Biochemist: The target is a 4'-phosphopantetheinyl transferase domain-containing protein from an unclassified Tessaracoccus, possibly just one domain of it: MAVDVWWADLRSADVERAAELPAAERARLEELDASADRGRRLLGALLLQEALRTARGLPPGAAVELDRTCETCGGPHGRPRPSDGLGPFVSVSHSGLLVAVAASYQAAVGVDVQRTAAAGKTWDWVVAEARFKAGLPEGAGTVLQLDPPLAGYTAALTVAADEAQVVHHWPRA

The starting binder is a nanobody of 114 residues: QVQLVESGGGLVQAEGSLRLSCLVSGDVDFDDDMGWYRQAPGKQREFVARINDDGLIGYADSVRGRFTISKDNSKKTLYLQMGSLQPEDTAVYYCRLIDDGDYWGQGTQVTVSS

What is the site like?

Structural biologist: Target helices supply Arg28, Ala36, Asp37, Arg40 and Arg41, along with Trp125, Glu129, Phe132 and Lys133. Strands add His94, Gln114 and Arg115, and a loop carries His77, Gly78 and Arg79. Numbering is sequential along each chain and follows no antibody scheme. All the structures and outcomes here are computed predictions, untested by experiment.

Biochemist: The first step edits binder Asp100 to Trp in CDR3. The aspartate forms a salt bridge with target Arg115. What happens?

Structural biologist: Predicted affinity is about the same, so the starting design stays. Trp100 lies against target Arg115, and binder Asp53 gains a hydrogen bond to the backbone of target His94. These contacts may offset the lost salt bridge.

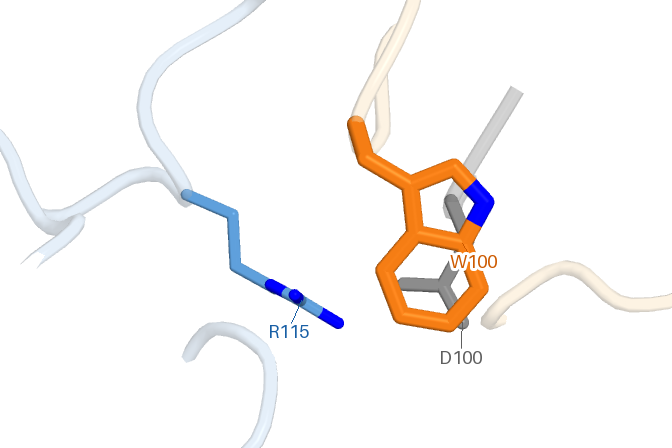
Binder Asp100 to Trp beside target Arg115, with the old side chain gray, the new one orange and target residues blue. Dashes in these pictures mark polar contacts in a single prediction; some don't hold up in repeat predictions, and the text doesn't count them.

Biochemist: In CDR2, binder Arg50 pairs with target Glu129 and rests against Phe132. What about Arg50 to Tyr?

Structural biologist: That is expected to be a weaker binder, so Arg50 stays. No reliable pose emerges, but tyrosine has no positive charge to offer the glutamate, which may explain the loss.

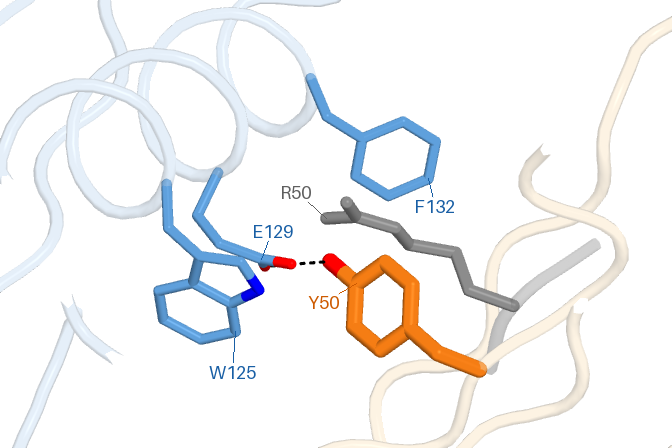
Binder Arg50 to Tyr, with target Trp125, Glu129 and Phe132.

Biochemist: Binder Leu56, also in CDR2, touches target Gly78, Arg79, Phe132 and Lys133. How does Leu56 to Asp fare?

Structural biologist: Predicted affinity is lower, and the edit is dropped. The new pose is uncertain. Despite the nearby positive charges, this patch probably suits a nonpolar side chain, which can lie along an aromatic ring and the hydrocarbon stems of arginine and lysine.

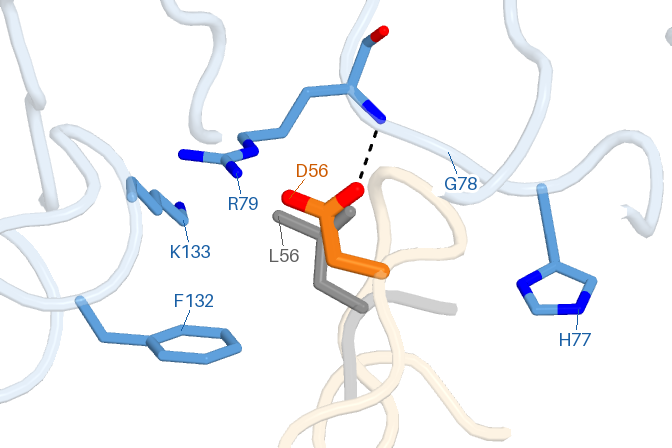
Binder Leu56 to Asp, with target Gly78, Arg79, Phe132 and Lys133.

Biochemist: In CDR1, binder Asp32 sits near another negative charge, target Asp37. What does Asp32 to Phe do?

Structural biologist: It lowers predicted affinity, so Asp32 remains. The variant cannot be placed with confidence, and the starting contacts don't explain the result.

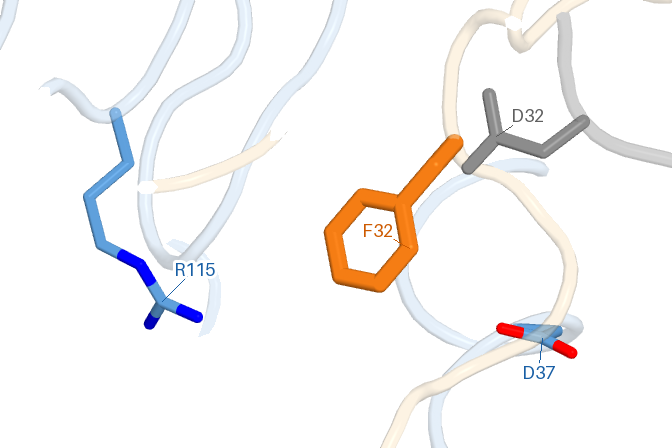
Binder Asp32 to Phe, with target Asp37 and Arg115.

Biochemist: Next is binder Gly55 to Thr in CDR2. The glycine's backbone hydrogen-bonds to target His77.

Structural biologist: A weaker binder is expected, and glycine is kept. Threonine's branching close to the backbone might strain the loop, though without a dependable pose that is only a guess.

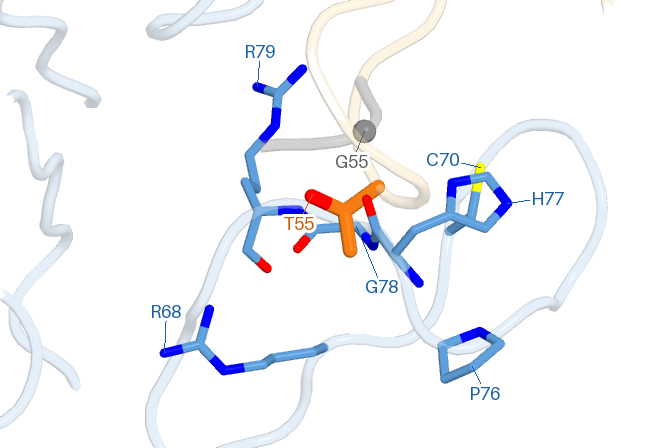
Binder Gly55 to Thr, laid onto the earlier design's pose, with target Arg68, His77 and Arg79.

Biochemist: And binder Asp102 to Tyr? That CDR3 aspartate only grazes target Ala119.

Structural biologist: Predicted affinity falls, so the edit is set aside. The tyrosine's placement is unclear, and so faint an original contact offers little explanation.

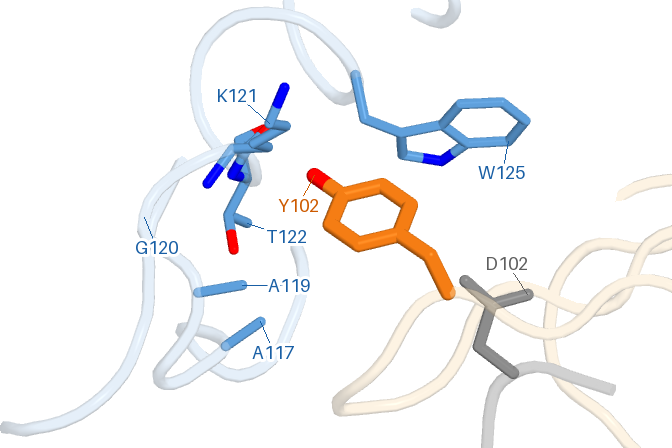
Binder Asp102 to Tyr, with target Ala119, Gly120 and Lys121.

Biochemist: Binder Ile98, in CDR3, lies against target Lys121 and Trp125. What comes of Ile98 to Asp?

Structural biologist: Predicted affinity is essentially unchanged, leaving the start as the best design so far. Asp98 forms a salt bridge with target Lys121, but the pose shifts. Binder Leu56 loses contact with target Gly78, and binder Asp31 approaches the negative charge of target Glu31. The gain and the costs may cancel.

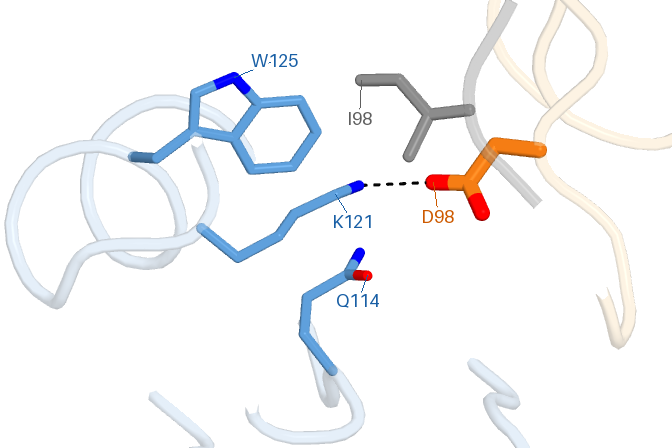
Binder Ile98 to Asp, with target Gln114, Lys121 and Trp125.

Biochemist: Binder Asp29, in CDR1, is close to the like-charged target Asp37. What about Asp29 to Tyr?

Structural biologist: This is expected to be a stronger binder, and it becomes the best design so far. Tyr29 settles against target Ala36, Asp37 and Arg40. The backbones of binder Phe30 and Asp31 now hydrogen-bond to target Asp37, with Asp31 also packing against it. Replacing a repelling charge with a broad ring probably lets the loop sit closer to this helix.

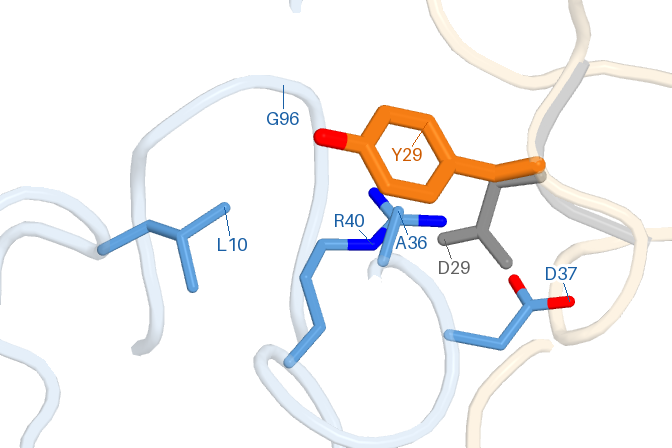
Binder Asp29 to Tyr, with the old binder laid onto the new pose beside target Ala36, Asp37 and Arg40.

Biochemist: The next step combines binder Tyr29 to Trp, at that same helix, with Gly101 to Glu in CDR3, where the glycine has no consistent target contact.

Structural biologist: Predicted affinity is far lower, and neither edit is kept. There is no trustworthy pose. Tryptophan might be too bulky, or glutamate might disturb an already acidic CDR3, but the effects cannot be separated.

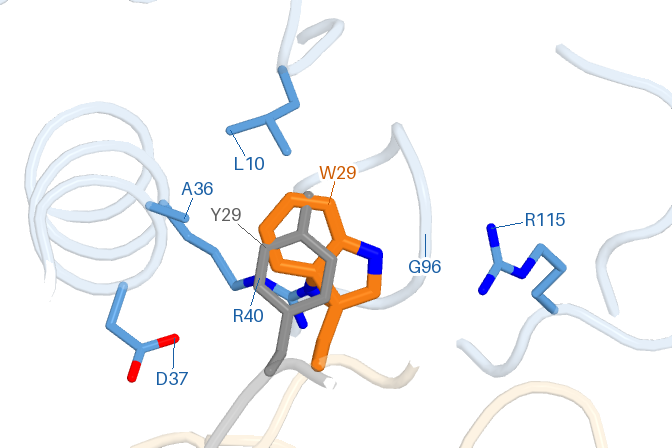
Binder Tyr29 to Trp, with target Ala36, Asp37 and Arg40.

Biochemist: In the Tyr29 design, binder Asn52 of CDR2 only brushes target Glu129, Phe132 and Lys133. How does Asn52 to Asp compare?

Structural biologist: Predicted affinity is higher, so Asp52 is carried forward. It packs against target Phe132 and Lys133. Binder Asp54 gains a salt bridge and a backbone hydrogen bond with target Arg28, while binder Ile57 bonds backbone to backbone with target His77. Hydrogen bonds from binder Asp53 to target Ser93 and from binder Asp100 to target Gly96 are lost. A better seated CDR2 seems to outweigh them.

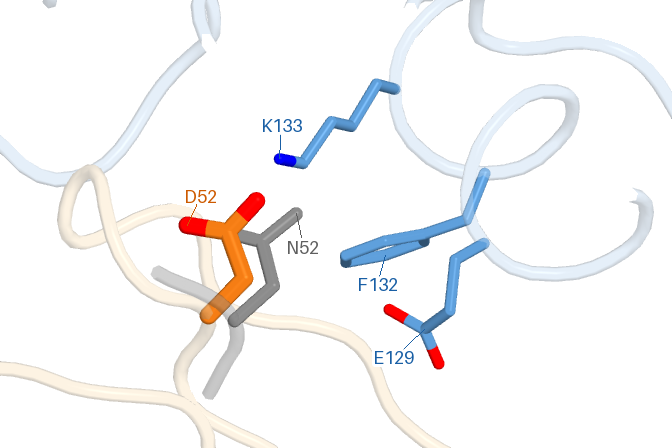
Binder Asn52 to Asp, with target Glu129, Phe132 and Lys133.

Biochemist: Binder Gly55 now lightly touches target Arg28, Arg41 and His77. What does Gly55 to Asp give?

Structural biologist: About the same predicted affinity, so glycine stays. Asp55 makes salt bridges with target Arg28 and Arg41 but sits near target Glu31, and binder Lys71 comes close to target Arg41. Those like charges may cancel the attraction. Unlike threonine earlier, aspartate is tolerated, so the position apparently can hold a side chain.

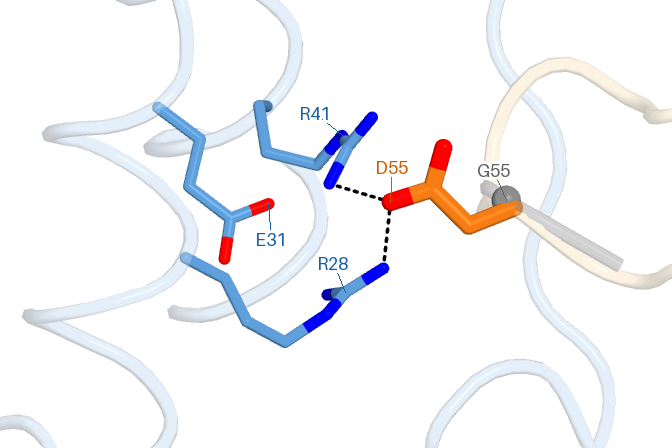
Binder Gly55 to Asp, with target Arg28, Glu31 and Arg41.

Biochemist: Then come binder Leu56 to Ile and Asp102 to Asn together. The leucine contacts target Gly78, Arg79, Phe132 and Lys133, while the aspartate just reaches target Gly120.

Structural biologist: The pair is expected to make a stronger binder, and both edits enter the best design so far. Ile56 rests on target Arg79 and Phe132, and Asn102 has no persistent contact. Binder Asp33 loses a hydrogen bond to target Gln114, and binder Asp52 stops packing against target Lys133. The contacts don't account for the gain, and neither edit can be credited alone.

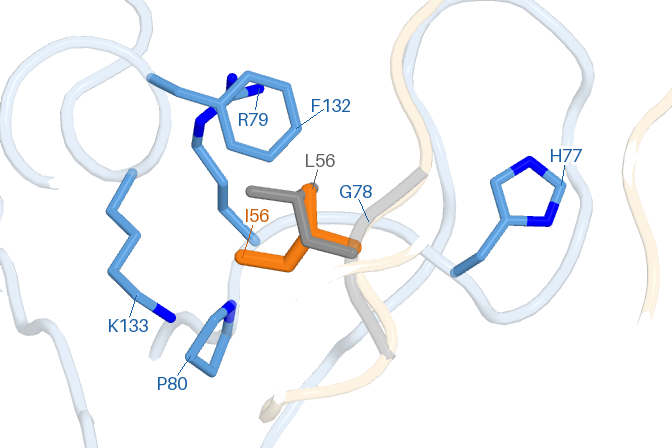
Binder Leu56 to Ile, with target Gly78, Arg79, Phe132 and Lys133.

Biochemist: Binder Asp33, in CDR1, lies near the negative charges of target Asp112 and Glu129. What follows from Asp33 to Tyr?

Structural biologist: Predicted affinity rises, and Tyr33 is kept. It lies against target Trp125 and Glu129. The backbone of binder Asp99 gains a hydrogen bond to target Gln114, although binder Asp52 loses a salt bridge with target Lys133. The likely benefit is that aromatic packing replaces charge repulsion.

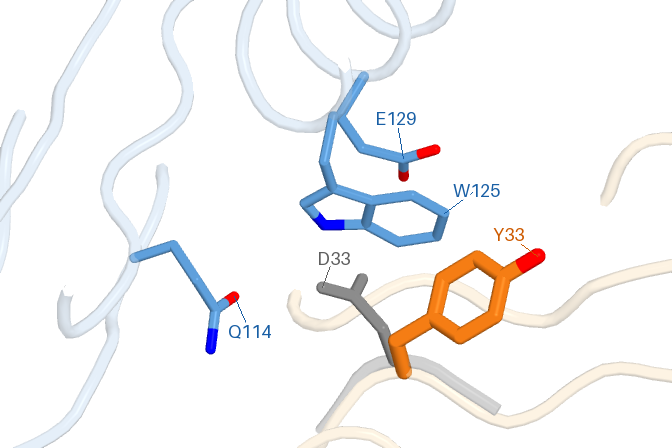
Binder Asp33 to Tyr, with target Gln114, Trp125 and Glu129.

Biochemist: Binder Asp52 now rests on target Phe132. What happens with Asp52 to Asn, restoring the original residue?

Structural biologist: The reversal is expected to be a weaker binder, so Asp52 stays. Asn52 makes only glancing contact with target Glu129, Phe132 and Lys133, though binder Asp32 gains a hydrogen bond to target His94. Aspartate is favored even without its lysine salt bridge, perhaps because it sits more closely against target Phe132.

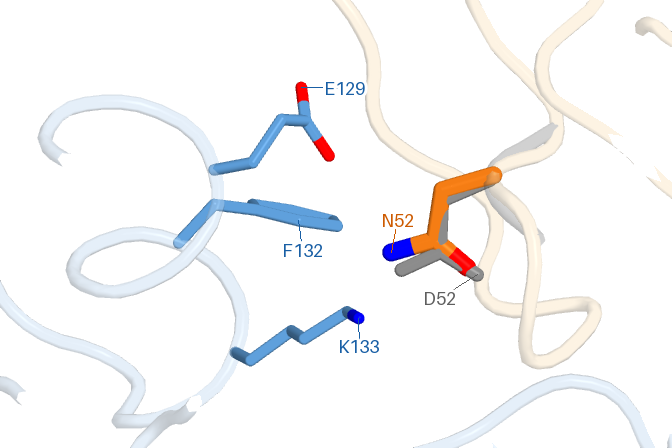
Binder Asp52 to Asn, with target Glu129, Phe132 and Lys133.

Biochemist: How about binder Tyr29 to Val? The tyrosine currently leans on target Ala36 and Arg40.

Structural biologist: Predicted affinity drops sharply, and Tyr29 is retained. Valine still touches target Arg40 but misses Ala36, and binder Asp32 loses its salt bridge with target Arg40. Binder Arg64 picks up a contact with target Thr72. Valine is probably too short to cover the helix as the ring does.

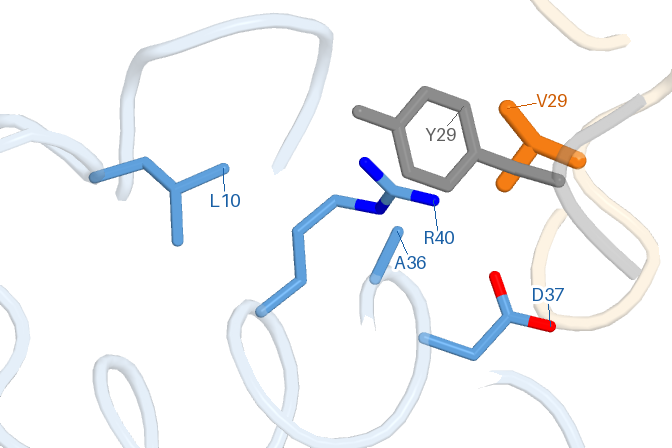
Binder Tyr29 to Val, with target Ala36, Asp37 and Arg40.

Biochemist: And binder Tyr33 to Leu, where the ring meets target Trp125 and Glu129?

Structural biologist: That is expected to be a much weaker binder, so Tyr33 stays. Leucine keeps the contact with target Glu129 but loses Trp125, and the bond from binder Asp99 to target Gln114 disappears. Since leucine is also uncharged, tyrosine seems to do more than relieve repulsion, probably by reaching the tryptophan.

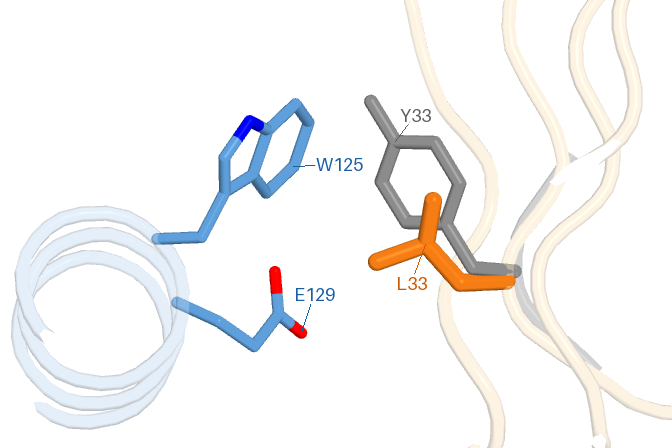
Binder Tyr33 to Leu, with target Trp125 and Glu129.

Biochemist: Binder Phe30, in CDR1, hydrogen-bonds to target Asp37 through its backbone. What does Phe30 to Ile do?

Structural biologist: Predicted affinity is far lower, and the edit is discarded. No clear pose is available, and a backbone contact alone doesn't explain a side-chain preference. The ring may support the shape of CDR1.

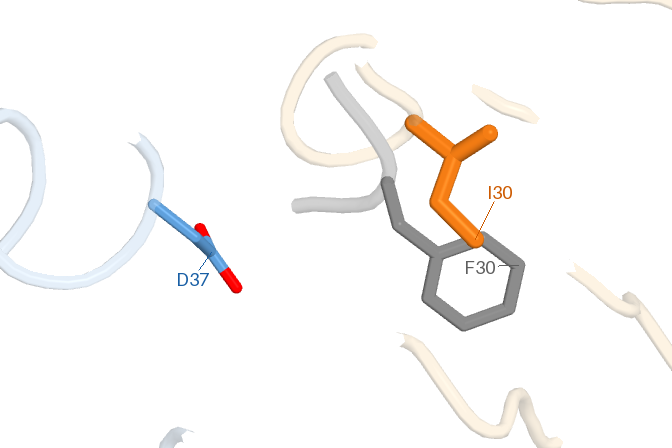
Binder Phe30 to Ile, with target Asp37.

Biochemist: Which design is best overall?

Structural biologist: The binder carrying Asp29 to Tyr, Asp33 to Tyr, Asn52 to Asp, Leu56 to Ile and Asp102 to Asn: QVQLVESGGGLVQAEGSLRLSCLVSGDVYFDDYMGWYRQAPGKQREFVARIDDDGIIGYADSVRGRFTISKDNSKKTLYLQMGSLQPEDTAVYYCRLIDDGNYWGQGTQVTVSS

Its predicted affinity is far higher than the starting design's, and its interface is modelled with confidence.

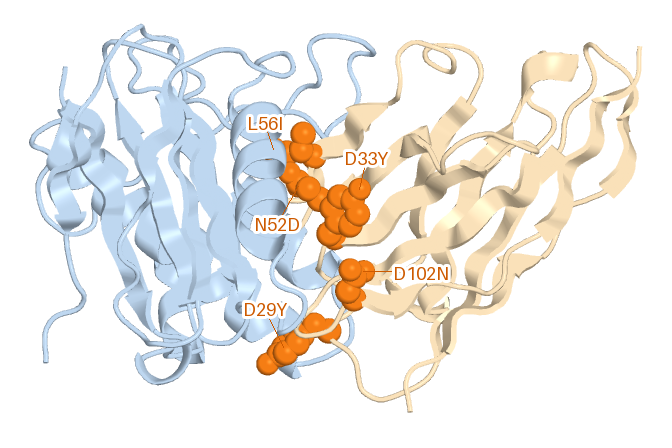
The final complex, with the target pale blue, the binder pale orange and side chains that differ from the start as orange spheres.

Biochemist: So what does this target want from a binder?

Structural biologist: The predictions favor an aromatic CDR1, with binder Tyr29 against target Ala36 and Arg40, binder Tyr33 against target Trp125 and Glu129, and binder Phe30 preserved. Acidic residues fit where they find positive partners: binder Asp31 with target Arg41, binder Asp32 with target Arg40, and binder Asp54 with target Arg28 and Arg68.

In CDR2, they favor surrounding target Phe132 with an arginine at binder position 50, which also pairs with target Glu129, an aspartate at 52 and an aliphatic side chain at 56. Backbone hydrogen bonds to target Asp37 and His77 appear to help seat these loops. Binder positions 98 and 100 look more permissive.

They disfavor aliphatic replacements for the CDR1 rings most strongly, and also binder Phe32, Tyr50, Thr55, Asp56 and Tyr102. New salt bridges at binder positions 55 and 98 bring no predicted gain, so a charge pair is best judged together with the packing it replaces and the like charges nearby.